Interviewer: The target is a CBS-domain signal-transduction protein from Thermoprotei: MSEEYLLKAYDIMTPEIRFIDKNSPIKEAALRMINEGIGALIVVDQEGPIGIVTKRDIIWGVLFEKRDPEKEPVEKIMSTPLIMIDSSSDIVQILDLMIRNNISHLPVREGDKVIGMISDMDLLEVFRDVIEIVNARRIKK

The starting nanobody, numbered sequentially, is: QLQLVESGGGLVQAGGSMRLSCAASRNYGISIMGWHRQAPGKQRELVAKIRKEKTYYADSVKGRFTISRDNTKNTVYLQMNSLKVEDTAVYYCAAVDVLLMRNYWGQGTQVTVSS

Predicted complex (target, then binder):
Amino acid sequence: MSEEYLLKAYDIMTPEIRFIDKNSPIKEAALRMINEGIGALIVVDQEGPIGIVTKRDIIWGVLFEKRDPEKEPVEKIMSTPLIMIDSSSDIVQILDLMIRNNISHLPVREGDKVIGMISDMDLLEVFRDVIEIVNARRIKK
Amino acid sequence: QLQLVESGGGLVQAGGSMRLSCAASRNYGISIMGWHRQAPGKQRELVAKIRKEKTYYADSVKGRFTISRDNTKNTVYLQMNSLKVEDTAVYYCAAVDVLLMRNYWGQGTQVTVSS
């Protein structure tokens, strides 16, 4: 039996990654986020992942920058360069990277390949589990 | 101190089905359980993950594999249907203890899918 002494990105990540082509219209990104119930999409070109687009990026680009969501591509509003976390990085490094860069979604890489995704909500669910277990013990007293 | 014991692997023909089981020595503190696999010469791949009622699957197995958990038996299962030769690997059970902030691995069970 193997043990890990500290939770890593690999342990927490989900394997479901959502990609969008850099030339796709902003409106397509918005519709996918709504229809799939997701907050971010990894923007790709012919060579792979290049950035990330979030609901916040869409709101700012369309409402404040007045971009045409039907004509303008996600590339114009995406966050770049793409900030990723290595699969072996621990939960402290994940939290620090999210906080320092004000980001809520981190692609997880192993070598040159994106293998998963971690969101701030994934981390909140872990911490909620901790609190629920601790509270269950206190209540049973 | 958490022990994970996989069972149910073996040889199966393509198109067939197999069910893997992973018995955990305790349930206390365990939040996330999942299945990973590693084919010879390849990196370990997260196949399926379960937390409470939420399940997540790699695209390569979605629609074919089903993860489930029976807390009364401290056991997680992987039902594998429509098996392909590409599914050949050692399958590892993993569990996250959120109180200790640790991940635990089983010893693995071989699944071989023949054409």

Designer: Every structure and binding outcome here comes from computation rather than experiment.

Interviewer: What happens with the binder edits p.Tyr56Asn and p.Arg102Pro?

Designer: In CDR2, Tyr56 rests against target Thr14, Pro15 and Glu16; in CDR3, Arg102 meets target Glu4 and Tyr5. The pair is predicted to impair binding severely. No reliable pose emerges, and neither edit can be blamed alone.

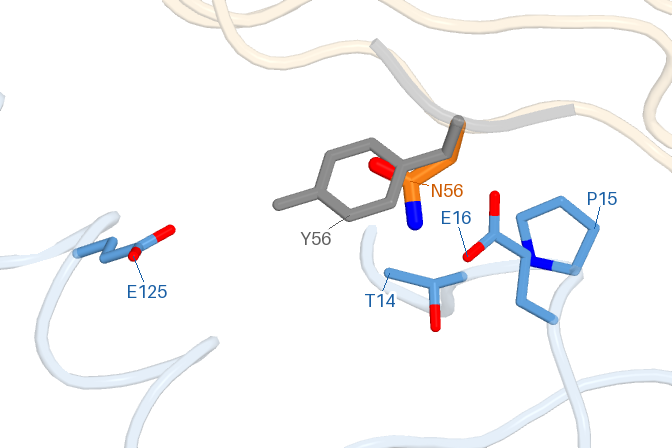
The p.Tyr56Asn edit, overlaid on the earlier pose, with the old side chain gray, the new orange, and target Thr14, Pro15, Glu16 and Glu125 blue. The close-ups each come from a single predicted structure, whose polar contacts are dashed; the discussion ignores those that don't recur across predictions.

Interviewer: And p.Val96Ser, where CDR3 touches target Leu7?

Designer: Predicted binding is essentially unchanged. Serine only grazes target Leu7 and Asp11, though contacts gained elsewhere may compensate.

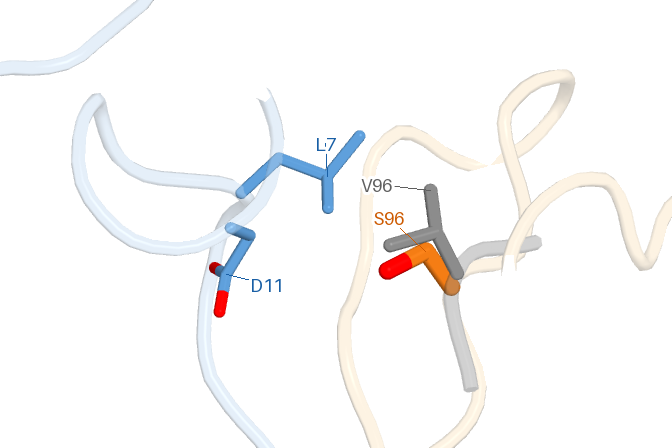
The p.Val96Ser edit beside target Leu7 and Asp11.

Interviewer: What about p.Arg51Ile with p.Leu99Asn?

Designer: CDR2's Arg51 forms salt bridges with target Glu125 and Asp129, and CDR3's Leu99 touches target Ile133. The predicted effect is neutral. Asparagine keeps that contact, while isoleucine loses the bridges, suggesting they are dispensable here.

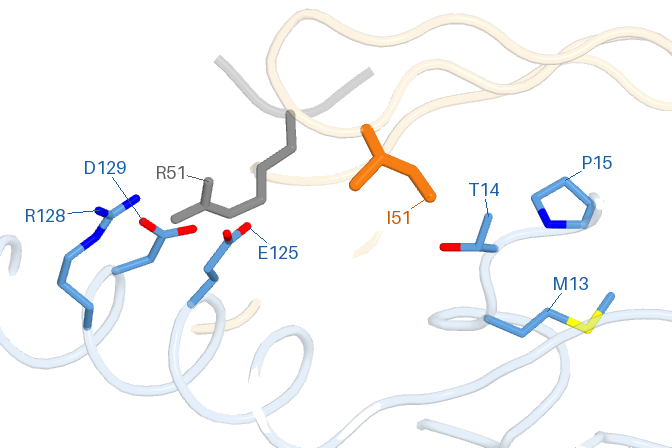
The p.Arg51Ile edit near target Thr14, Glu125 and Asp129.

Interviewer: How do p.Tyr56Phe and p.Asn103Leu fare?

Designer: Tyr56 lies along the target's Thr14–Glu16 loop, and CDR3's Asn103 hydrogen-bonds to target Asp11. This candidate is predicted to destabilize the complex greatly. Both edits remove polar groups, but without a dependable pose the cause is unclear.

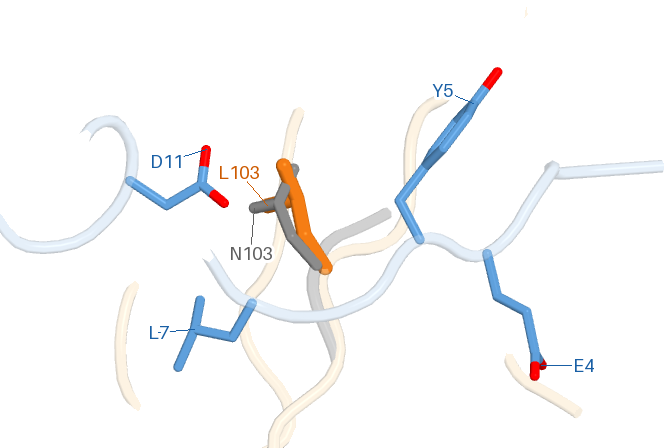
The p.Asn103Leu edit near target Leu7 and Asp11.

Interviewer: And p.Arg51Lys with p.Met101Leu?

Designer: Arg51 pairs with target Glu125 and Asp129; CDR3's Met101 touches target Leu7 and Ile91. Predicted binding holds steady. Lysine bridges to target Asp122 instead, and leucine preserves a backbone hydrogen bond to Leu7, so both seem adequate substitutes.

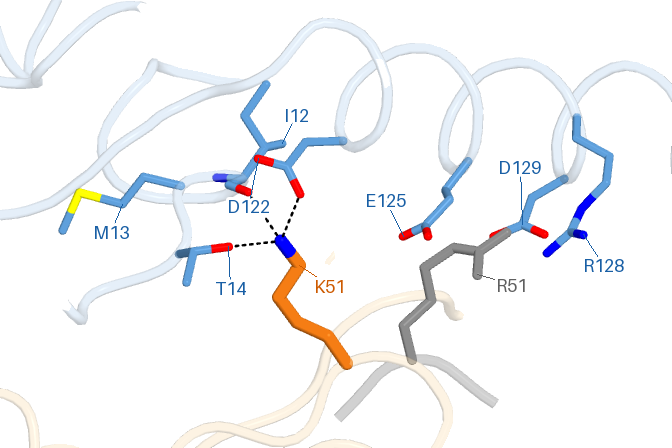
The p.Arg51Lys edit among target Thr14, Asp122 and Glu125.

Interviewer: What of p.Tyr104His, at a CDR3 position with no lasting target contact?

Designer: It is predicted to improve binding, and this candidate becomes the incumbent. Histidine makes no steady contact either. Binder Asp59 gains a salt bridge to target Arg18, so the benefit may be indirect.

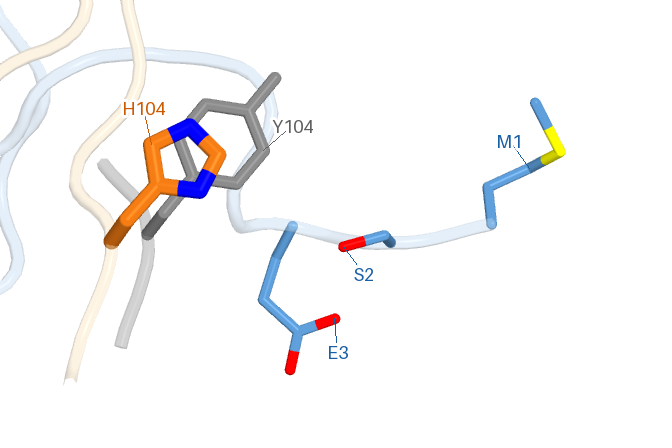
The p.Tyr104His edit with target Met1, Ser2 and Glu3.

Interviewer: And p.Val98Tyr, where CDR3 meets target Val130?

Designer: The predicted effect is negative. Tyrosine reaches target Leu7, Val126, Asp129, Val130 and Ile133, but despite touching more, the ring may crowd this largely helical surface.

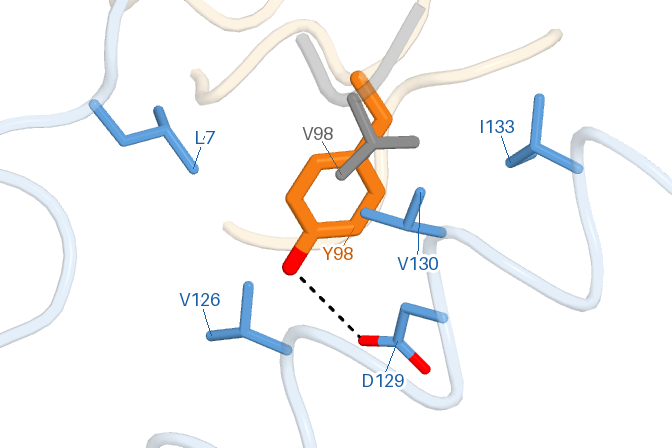
The p.Val98Tyr edit among target Leu7, Val126, Asp129, Val130 and Ile133.

Interviewer: What do p.Ser31Thr and p.Leu99His do?

Designer: CDR1's Ser31 hydrogen-bonds to target Asp129, and Leu99 leans on target Ile133. Predicted stability stays about level. Threonine keeps contact without the bond and histidine only brushes Ile133, so neither original interaction appears essential.

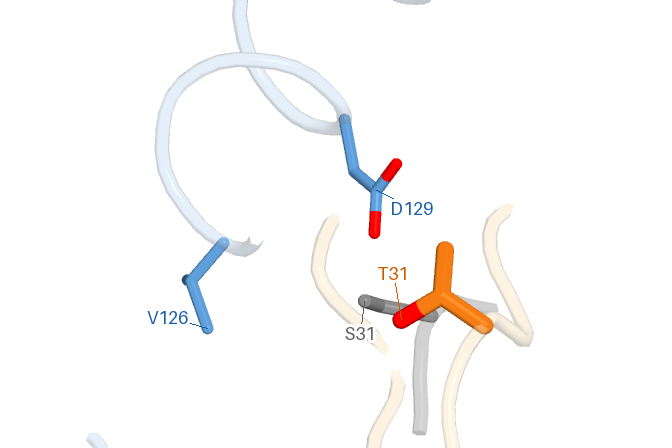
The p.Ser31Thr edit beside target Val126 and Asp129.

Interviewer: How about p.Lys52Asp with p.Asn103Val?

Designer: CDR2's Lys52 pairs with target Glu132, near Arg128, while Asn103 touches target Asp11. Together they are predicted to impair binding sharply, leaving no trustworthy pose. Aspartate might repel the acidic helix and valine might suit Asp11 poorly, but their effects cannot be separated.

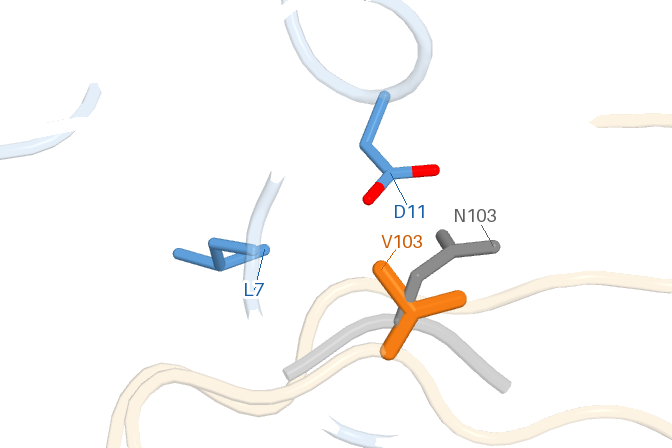
The p.Asn103Val edit near target Leu7 and Asp11.

Interviewer: And p.Asn103Arg alone, at that same Asp11 contact?

Designer: It is predicted to destabilize the complex. Arginine gains a salt bridge to target Asp11, but binder Lys49 and Val96 lose their contacts with that residue, perhaps outweighing the gain.

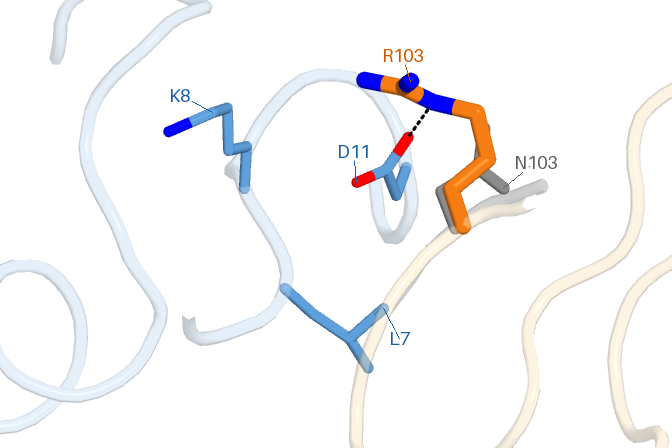
The p.Asn103Arg edit beside target Leu7, Lys8 and Asp11.

Interviewer: In the incumbent, Val96 touches target Leu7 and Asp11. What does p.Val96Tyr do?

Designer: The predicted effect is strongly negative. Tyrosine retains Leu7, but binder Met101 loses its backbone bond there, and binder Ser31 leaves target Asp129. Since serine is tolerated, excess bulk is the likely problem.

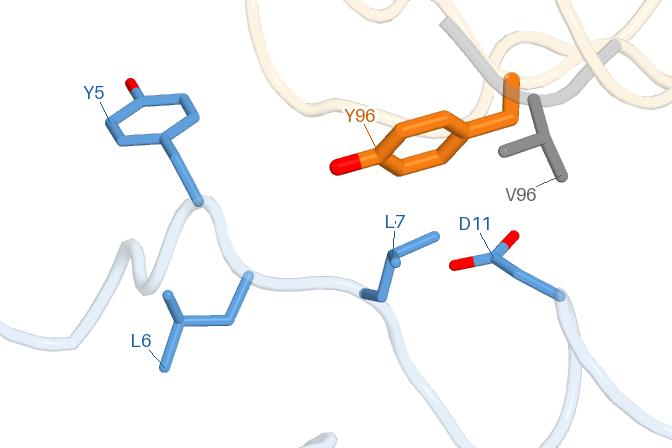
The p.Val96Tyr edit among target Tyr5, Leu6, Leu7 and Asp11.

Interviewer: What about p.Lys49Trp and p.Arg51Tyr in CDR2?

Designer: Lys49 hydrogen-bonds to the target backbone at Asp11 and Met13; Arg51 pairs with target Glu125. The edits are predicted to destabilize the complex severely, and no convincing pose remains. Earlier candidates tolerate replacing Arg51, which casts suspicion on tryptophan, though either ring could be too large.

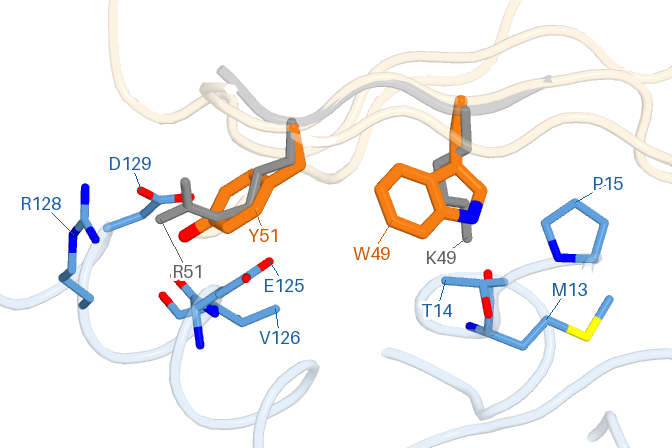
The p.Lys49Trp and p.Arg51Tyr edits, overlaid on the earlier pose, near target Met13 and Glu125.

Interviewer: And p.Arg102Ala with p.Asn103Arg, where CDR3 touches target Tyr5 and Asp11?

Designer: This candidate is predicted to impair binding greatly. Alanine meets target Glu4 instead, and arginine bridges to Asp11, which binder Val96 again loses. The drop exceeds that for p.Asn103Arg alone, suggesting Arg102 contributes.

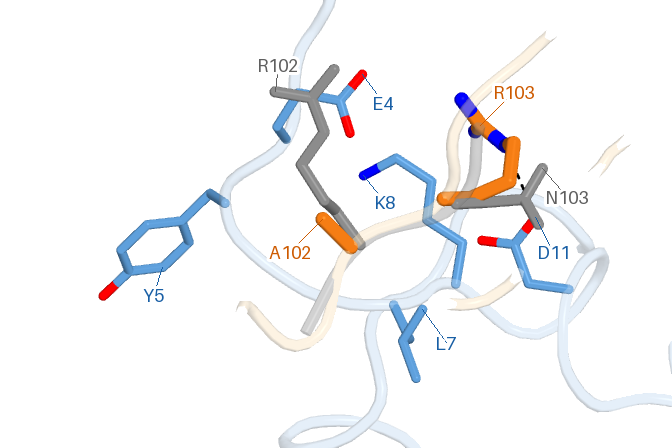
The p.Arg102Ala and p.Asn103Arg edits near target Glu4, Tyr5 and Asp11.

Interviewer: How does p.Asn103Tyr fare against target Asp11?

Designer: Its predicted effect is negative. Tyrosine still touches Asp11 while binder Val96 no longer does, possibly because the ring displaces it.

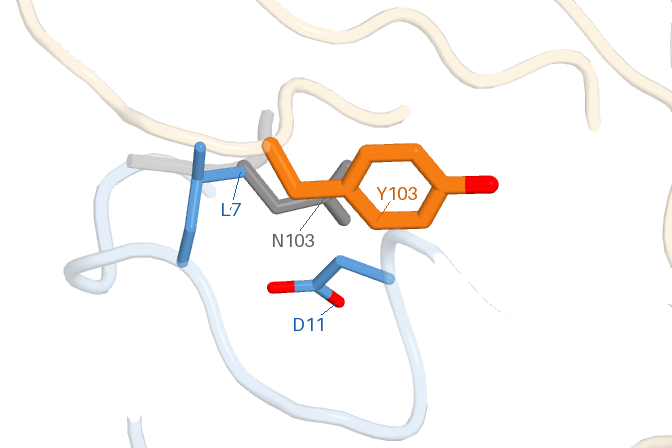
The p.Asn103Tyr edit beside target Leu7 and Asp11.

Interviewer: What about p.Tyr56Asn with p.Tyr57Ile?

Designer: Tyr56 covers target Thr14 through Glu16, and its CDR2 neighbor Tyr57 bonds to Glu16 through its own backbone. The pair is predicted to stabilize the complex and joins the incumbent. Both interactions survive, and Asn56 adds a hydrogen bond to Glu16. That may help, although neither edit is isolated. Asparagine's acceptance here also points toward p.Arg102Pro as the first candidate's problem.

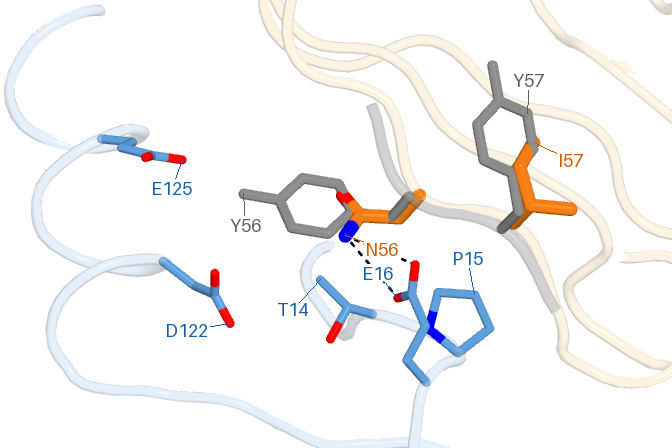
The p.Tyr56Asn and p.Tyr57Ile edits along target Thr14, Pro15 and Glu16.

Interviewer: And p.Gly29Arg with p.Arg51Lys?

Designer: CDR1's Gly29 skims target Ile133, while Arg51 engages target Glu125 and Asp129. A large negative effect is predicted. Arg29 gains no real contact, and Lys51 bridges to target Asp122 and Glu125. Lysine is tolerated earlier, so losing glycine's flexibility may be the cost.

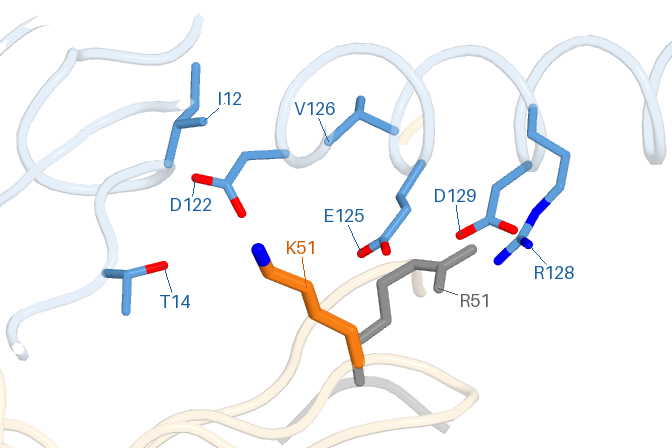
The p.Arg51Lys edit near target Asp122, Glu125 and Asp129.

Interviewer: What happens with p.Ile32Gln and p.Asn103Arg?

Designer: CDR1's Ile32 touches target Ile12, and Asn103 hydrogen-bonds to target Asp11. The combination is predicted to improve binding and is kept. Glutamine makes only glancing contacts. Arginine bridges to Asp11, and this time binder Lys49 gains its bond to that residue's backbone. Glutamine or the inherited CDR2 edits may let the interface accommodate arginine.

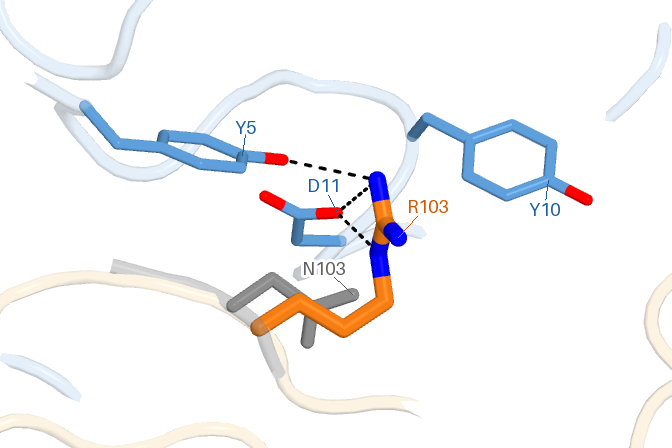
The p.Asn103Arg edit with target Tyr5, Tyr10 and Asp11.

Interviewer: Which design is best overall?

Designer: That candidate, carrying p.Ile32Gln, p.Tyr56Asn, p.Tyr57Ile, p.Asn103Arg and p.Tyr104His. It has a confidently modelled interface and is predicted to bind far better than the start: QLQLVESGGGLVQAGGSMRLSCAASRNYGISQMGWHRQAPGKQRELVAKIRKEKTNIADSVKGRFTISRDNTKNTVYLQMNSLKVEDTAVYYCAAVDVLLMRRHWGQGTQVTVSS

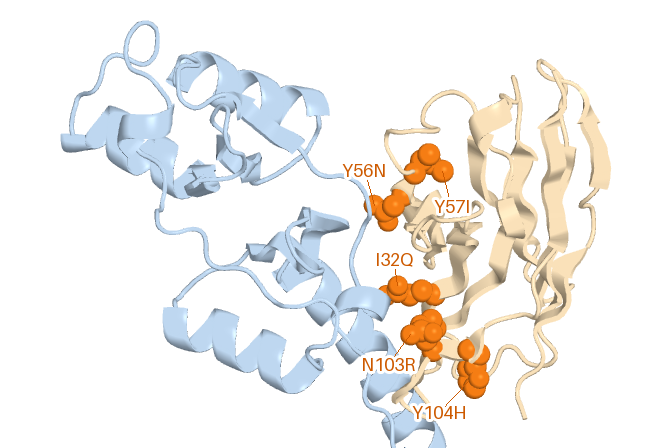
The final complex, with the target pale blue, the binder pale orange and the changed side chains as orange spheres.

Interviewer: What does this target want from a binder?

Designer: The predictions favor hydrogen bonding along target Asp11 to Glu16, supplied by binder Lys49, Asn56 and the backbone at 57. Framework His36 and Trp105 hold target Tyr10, and Leu46 covers target Met13 to Pro15, though none of the three is varied. Positive CDR2 side chains complement the target's acidic helix from Asp122 to Glu132, with some latitude at binder position 51.

In CDR3, they favor compact residues at 96 and 98, a backbone bond from 101 to target Leu7, and arginine at 102. Position 103 suits a polar partner for target Asp11: asparagine, or arginine only in a compatible setting. They disfavor tyrosine at 96, 98 or 103. Less certainly, since these edits come in pairs, they also disfavor aliphatic residues at 103, aromatics at 49 and 51, an acid at 52 and arginine at 29.